# Side-chain edits in a minibinder against mouse ADAM29

An exposed strand edge offers backbone hydrogen bonds, while a helix beside it offers mostly side chains, and a binder spanning both has to match two kinds of chemistry at once. This was the problem posed to a 64-residue minibinder by the peptidase M12B domain of mouse disintegrin and metalloproteinase domain-containing protein 29 (ADAM29). Every structure and effect on binding here came from a prediction model's assessment of the interface, and none was measured.

Target sequence: KIVELVVVVDKTLYDHYGNYTVMLSDLYSVINIVDTIYEVIGIKILLVGVEVWNKKNLIVIDDVSKSLRLYCRWKASNFLHRLKHDVSHLFIYRHLRGLSGIGSTGGICDPKRSCAVVTFIDRTLNLRAIGVAHHLGHNLGMKHDEDICKCSYSKCIMHMDSPPIPKFSNCSYNYFWSYTVKNTRCLMENMY

Starting binder: EVIVPVKLNGVLVKIIVDNDDPEELIQLVIRQTKALYDPNNSFARDLLRVLQEQLVVARARKAQ

The predicted pose of the binder on its target:
Amino acid sequence: KIVELVVVVDKTLYDHYGNYTVMLSDLYSVINIVDTIYEVIGIKILLVGVEVWNKKNLIVIDDVSKSLRLYCRWKASNFLHRLKHDVSHLFIYRHLRGLSGIGSTGGICDPKRSCAVVTFIDRTLNLRAIGVAHHLGHNLGMKHDEDICKCSYSKCIMHMDSPPIPKFSNCSYNYFWSYTVKNTRCLMENMY
Amino acid sequence: EVIVPVKLNGVLVKIIVDNDDPEELIQLVIRQTKALYDPNNSFARDLLRVLQEQLVVARARKAQ
């Protein structure tokens, strides 16, 4: 299965990079790590577009829930028809009260909800990739891990509270499998 | 807006920027990539190659 991802780089993140080549290099590195994480569940992640808000943000970035709602609305109204993709993430460079971002759970089969907002501020390359993988997991129907969820001796990609290791738990596999069963037509038609 | 298609590692990626001139954007990114050039940096090498190809395309479209 292939997930075609479009990334929007907001003004704050664009200003942080300061250079298109640095930006593209970092984005490719992040997405390559995300792709490696998803390889074990048989999903290939392809970066197919990068939109850069180089002059100004096209939505107001406020609290996480409002930002996601506004981004999903912007994407549905202005972007969905210009570039074919399965999911769109907005990358920003702002503190989100400790959160790495927010993603629409189970939203990948609804073009109006196939979205997430992820922040890169104060995060290493690996932590940026884990944040992206986490919210993409939400888009694919994964919920947060519970105490019984394991991926070795550590906290996994879908854990809520602390820096995870870059692996999915047994629970994440089960959430994704249940999502594919319930959304077989969408996943067969949209990811090929 | 300007859309610059680049093919890296066999995958077509569209770069979308609010700019009036695709040639100007492509030239800027070429300069930035050359400034970071290292023969051992395969990403910068590959990006430079595809941007130079896209510069030729952009110039041809202007001439029409």

In the starting model, the binder's second strand paired with target V48 to V52, and its first two helices met the target helix running from Y20 to Y28. Each step was made from, and compared with, the current lead, meaning the best design so far. Residues are the binder's unless marked as the target's.

## Step 1: V17L

V17L was strongly disfavored by the calculation. Valine on the second strand had rested against target Y20, V52 and N54, and leucine kept only Y20 and V52. The longer side chain probably fitted this space less well, and it lacks the β-branching that suits a strand.

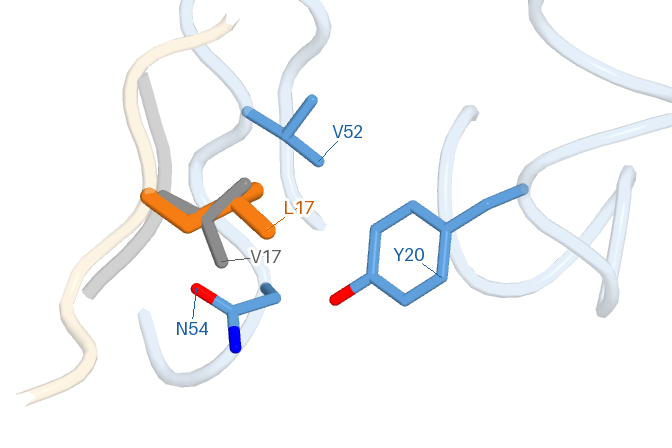
V17L beside target Y20, V52 and N54, with the old side chain gray, the new one orange and target residues blue. Here and below, any dashes link polar atoms that lie close in one sampled model; the description keeps to bonds found in a majority of the models.

## Step 2: L8S, I15V, L36K

Together, L8S, I15V and L36K were expected to reduce affinity. Serine on the first strand lost target Y28, valine on the second only grazed target L24, and position 36 in the first helix shifted from target T21 to V22. Thinner hydrophobic packing was a plausible cause, though no edit could be singled out.

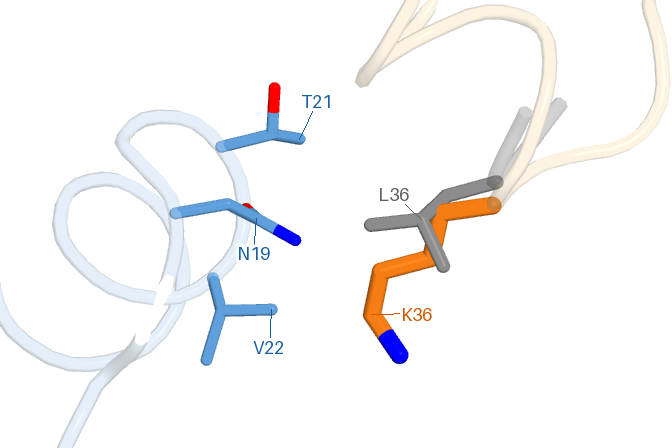
L36K near target N19, T21 and V22.

## Step 3: L25F

L25F was expected to enhance affinity, and the variant became the current lead. Both side chains lay against target Y20 from the first helix, but an aromatic ring may have given the tyrosine a broader partner. V13 also picked up target L47.

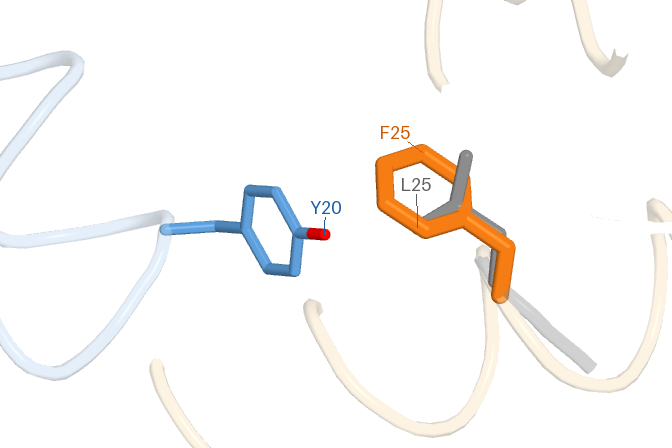
L25F next to target Y20.

## Step 4: Q32R

The Q32R variant was expected to be a much weaker binder. Glutamine in the first helix had nestled against target N19 and Y20 and hydrogen-bonded to the latter's backbone. Arginine only brushed the area, and the T33 backbone bond to target T21 disappeared too. The long, charged side chain apparently could not reproduce the amide's fit.

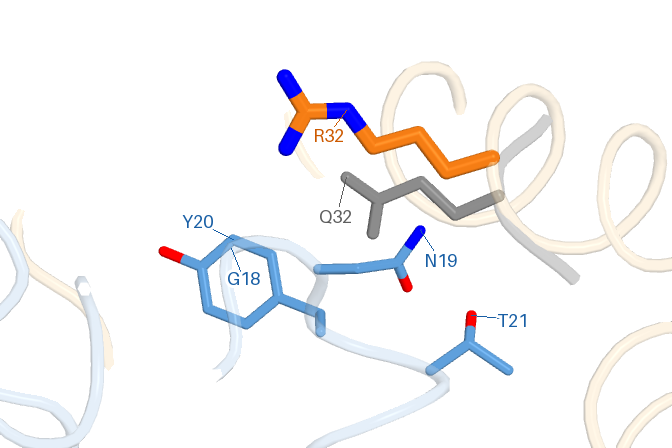
Q32R with target G18, N19, Y20 and T21.

## Step 5: Q32W

The calculation heavily disfavored Q32W. The complex could not be modelled with confidence, so the new contacts were unknown. Taken with arginine, this suggested that the start of the target helix suits a compact hydrogen-bonding group.

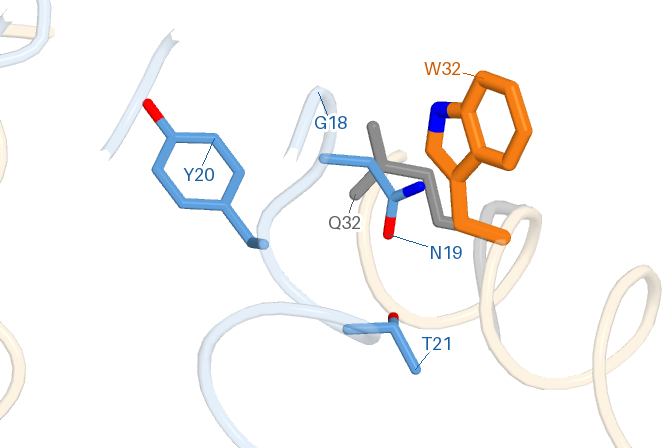
Q32W with target G18, N19, Y20 and T21.

## Step 6: L12K

L12K left predicted affinity about the same and was not kept. Leucine and lysine alike only skimmed target L47 and V48, so this second-strand side chain seemed to contribute little.

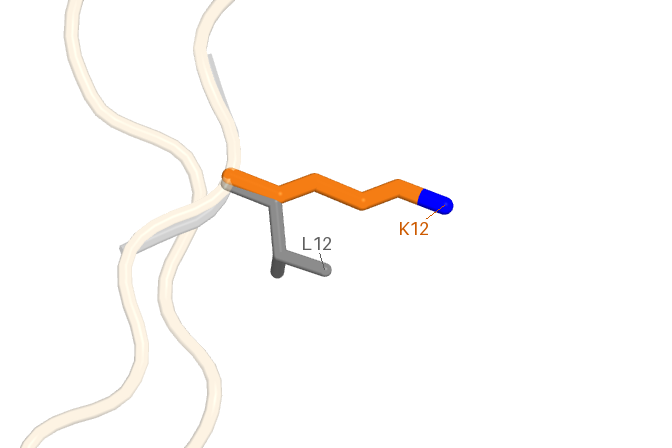
L12K, with no target residue near enough to draw.

## Step 7: L12E, I16V, V50S

The combination of L12E, I16V and V50S was favored by the calculation and became the current lead. Position 12 stayed marginal, and position 50 in the second helix had no lasting target contact before or after. V16 preserved the backbone bonds to target V50 and V52 and the packing against target E51. The contacts did not explain the gain.

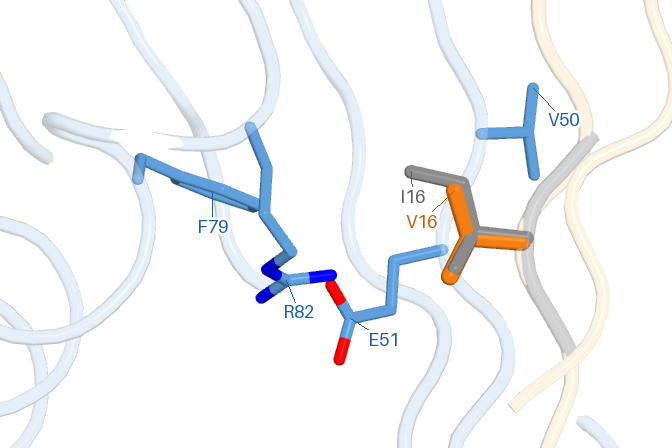
I16V among target V50, E51, F79 and R82.

## Step 8: V13I

With V13I, expected affinity was essentially unchanged, and the current lead stood. Isoleucine on the second strand retained target L47, V48 and G49 and also reached target Y28, so there appeared to be room for the extra carbon.

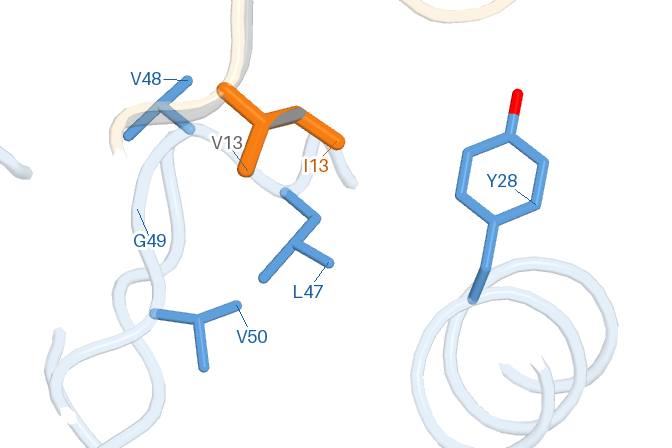
V13I beside target Y28, L47, V48 and G49.

## Step 9: F25V, T33S, L47V

F25V, T33S and L47V were jointly expected to reduce affinity sharply. V25 fell short of target Y20. S33, in the first helix, kept a hydrogen bond to target T21 but lost the packing and backbone bond there, while V47 in the second helix let go of target L24. Shrinking all three probably loosened the fit along the target helix.

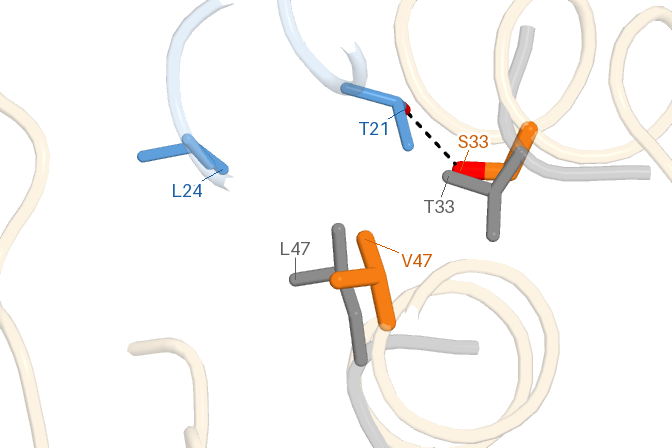
T33S and L47V with target T21 and L24.

## Step 10: I15V

The calculation was indifferent to I15V, which was not carried forward. Packing against target L24 dwindled to a light touch at no evident cost. This pointed toward L8S or L36K as the trouble in step 2, although the current lead had changed since then.

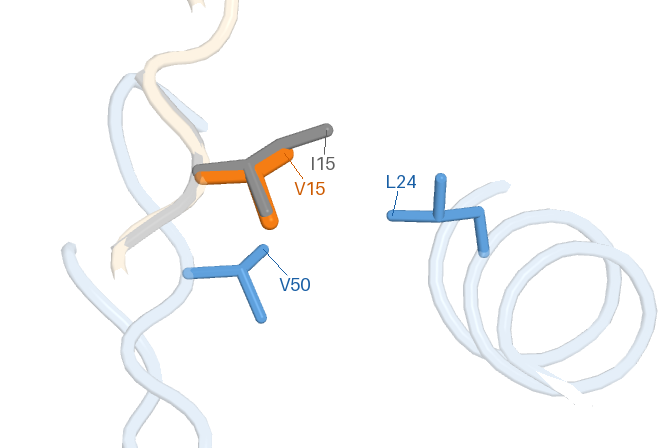
I15V near target L24 and V50.

## Step 11: V16L

V16L was expected to bind about as well as the current lead, which stayed in place. Leucine still lay against target E51 and bonded to target V50 and V52. Those bonds use the backbone, which may explain why several aliphatic side chains were tolerated.

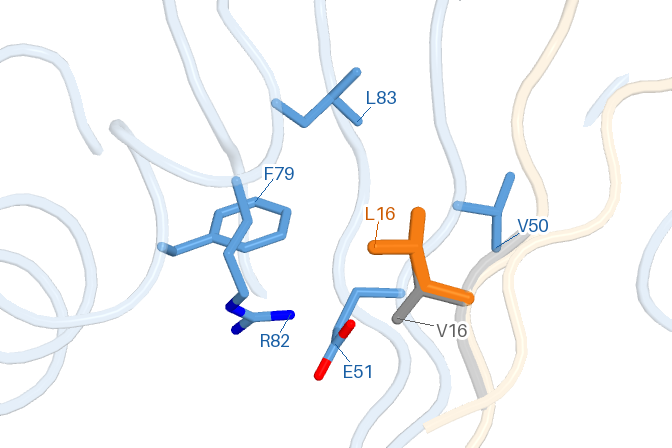
V16L among target V50, E51, F79, R82 and L83.

## Step 12: V13W, I15M, D18E

The variant carrying V13W, I15M and D18E was expected to be a far weaker binder. Tryptophan traded target L47 and G49 for target L24 and V50, while methionine stayed on target L24. In the loop after the second strand, glutamate lost the salt bridge to target K55 despite its unchanged charge. Crowding by the indole was one possible cause, but the edits were not separated.

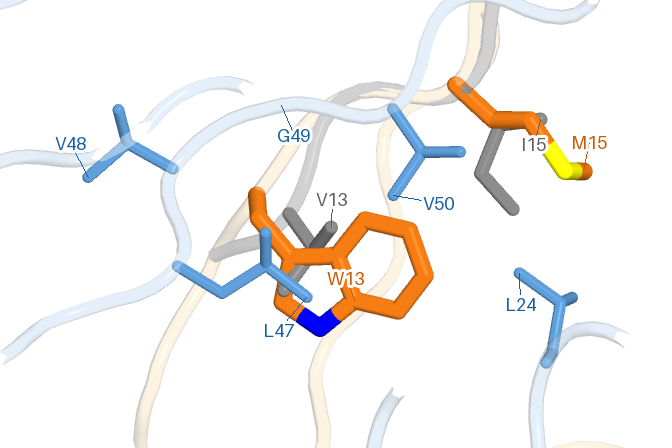
V13W and I15M with target L24 and L47 to V50.

## Step 13: V29F

V29F was neither favored nor disfavored by the calculation and was set aside. From the first helix, the ring kept target Y20 and added target T21, while Q32 lost its packing against that tyrosine. The changes may have offset each other.

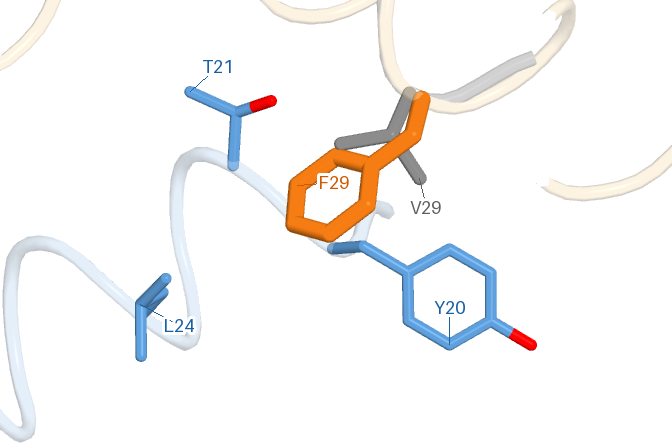
V29F beside target Y20, T21 and L24.

## Step 14: E12D, F25L, F43W

The calculation disfavored the set E12D, F25L and F43W. Position 12 remained peripheral, and leucine still met target Y20. Tryptophan in the second helix added target T21 to its hold on target L24, S25 and Y28. Undoing step 3 could account for the decline, leaving the effect of F43W uncertain.

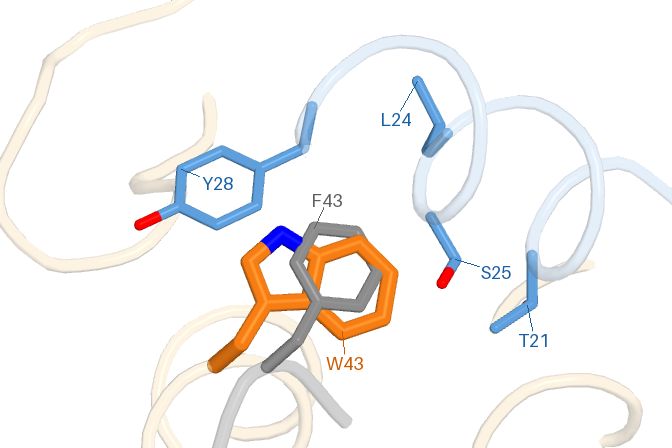
F43W against target T21, L24, S25 and Y28.

## Step 15: L8I, V13I, D18Q

L8I, V13I and D18Q gave what was expected to be a stronger binder, the new current lead. Both isoleucines touched target Y28. Glutamine gave up the salt bridge to target K55, but reached target W53 and hydrogen-bonded to the backbone of target N54, K55 and K56. Binder N19 also gained a bond to target N54. An amide both donates and accepts hydrogen bonds, which may suit this loop, although the credit belonged to the edits as a group.

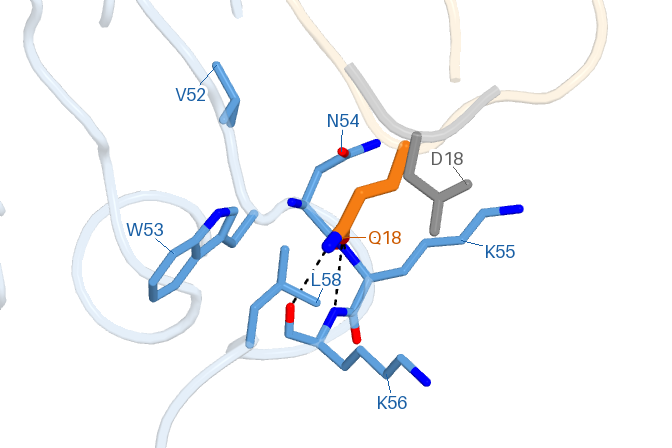
D18Q beside target W53, N54, K55 and K56.

## Step 16: E12H, V17M, F25D

E12H, V17M and F25D together were strongly disfavored by the calculation. Histidine stayed at the margin, methionine moved from target V52 to Y20, and aspartate lost the contact F25 had made with that tyrosine. The result fitted earlier signs that position 17 should be compact and position 25 large and nonpolar.

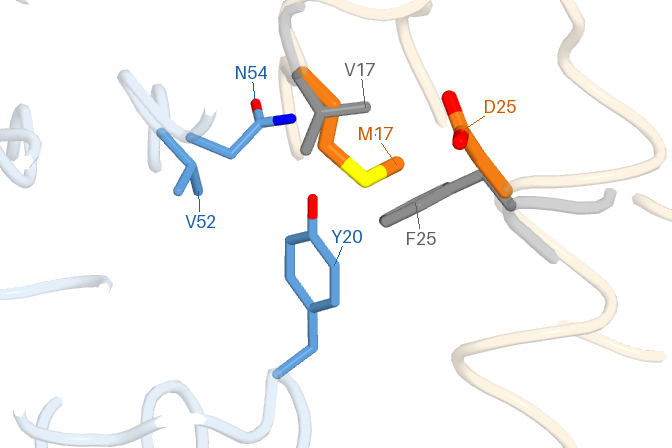
V17M and F25D with target Y20, V52 and N54.

## Step 17: V16I, Q18D, N19H

V16I, Q18D and N19H made no appreciable difference to predicted affinity and were not adopted. I16 maintained the strand pairing, and H19 lost the bond to target N54. D18 exchanged glutamine's extra loop contacts for the salt bridge to target K55, while V17 regained target Y20. Either arrangement seemed workable, which cautioned against crediting step 15 to glutamine alone.

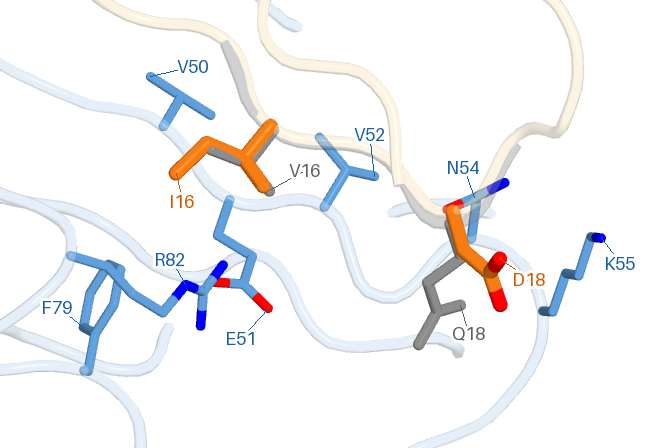
Q18D and V16I with target V50, E51, V52, N54 and K55.

## The final design and what the target prefers

The step 15 design was the best overall and was expected to be a much stronger binder than the start. It carried L8I, L12E, V13I, I16V, D18Q, L25F and V50S.

Final binder: EVIVPVKINGVEIKIVVQNDDPEEFIQLVIRQTKALYDPNNSFARDLLRSLQEQLVVARARKAQ

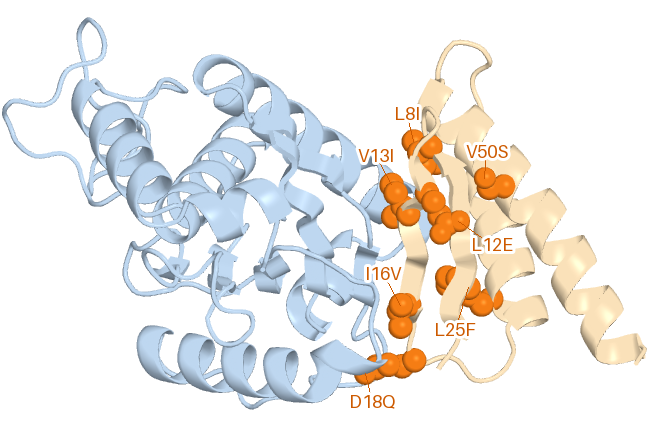
The final complex, with the target pale blue, the binder pale orange and side chains that differ from the start as orange spheres.

The predictions favored a binder strand paired with target V48, V50 and V52 through the backbone of positions 14 and 16. Medium-sized aliphatic side chains suited positions 13, 15 and 16, and valine was preferred at 17. Glutamine or aspartate at 18 served the adjoining target loop.

Along the target helix, they favored phenylalanine at 25 against target Y20, glutamine at 32 bonding to the target backbone, and designs that kept T33 on target T21. Nonpolar residues at 8, 36 and 43 covered target T21, L24 and Y28 in the best design, though none was tested alone.

The clearest things to avoid were a longer side chain at 17 and arginine or tryptophan at 32. On the less direct evidence of combined edits, the predictions also argued against small or acidic residues at 25, tryptophan at 13, and polar replacements at 8 and 36.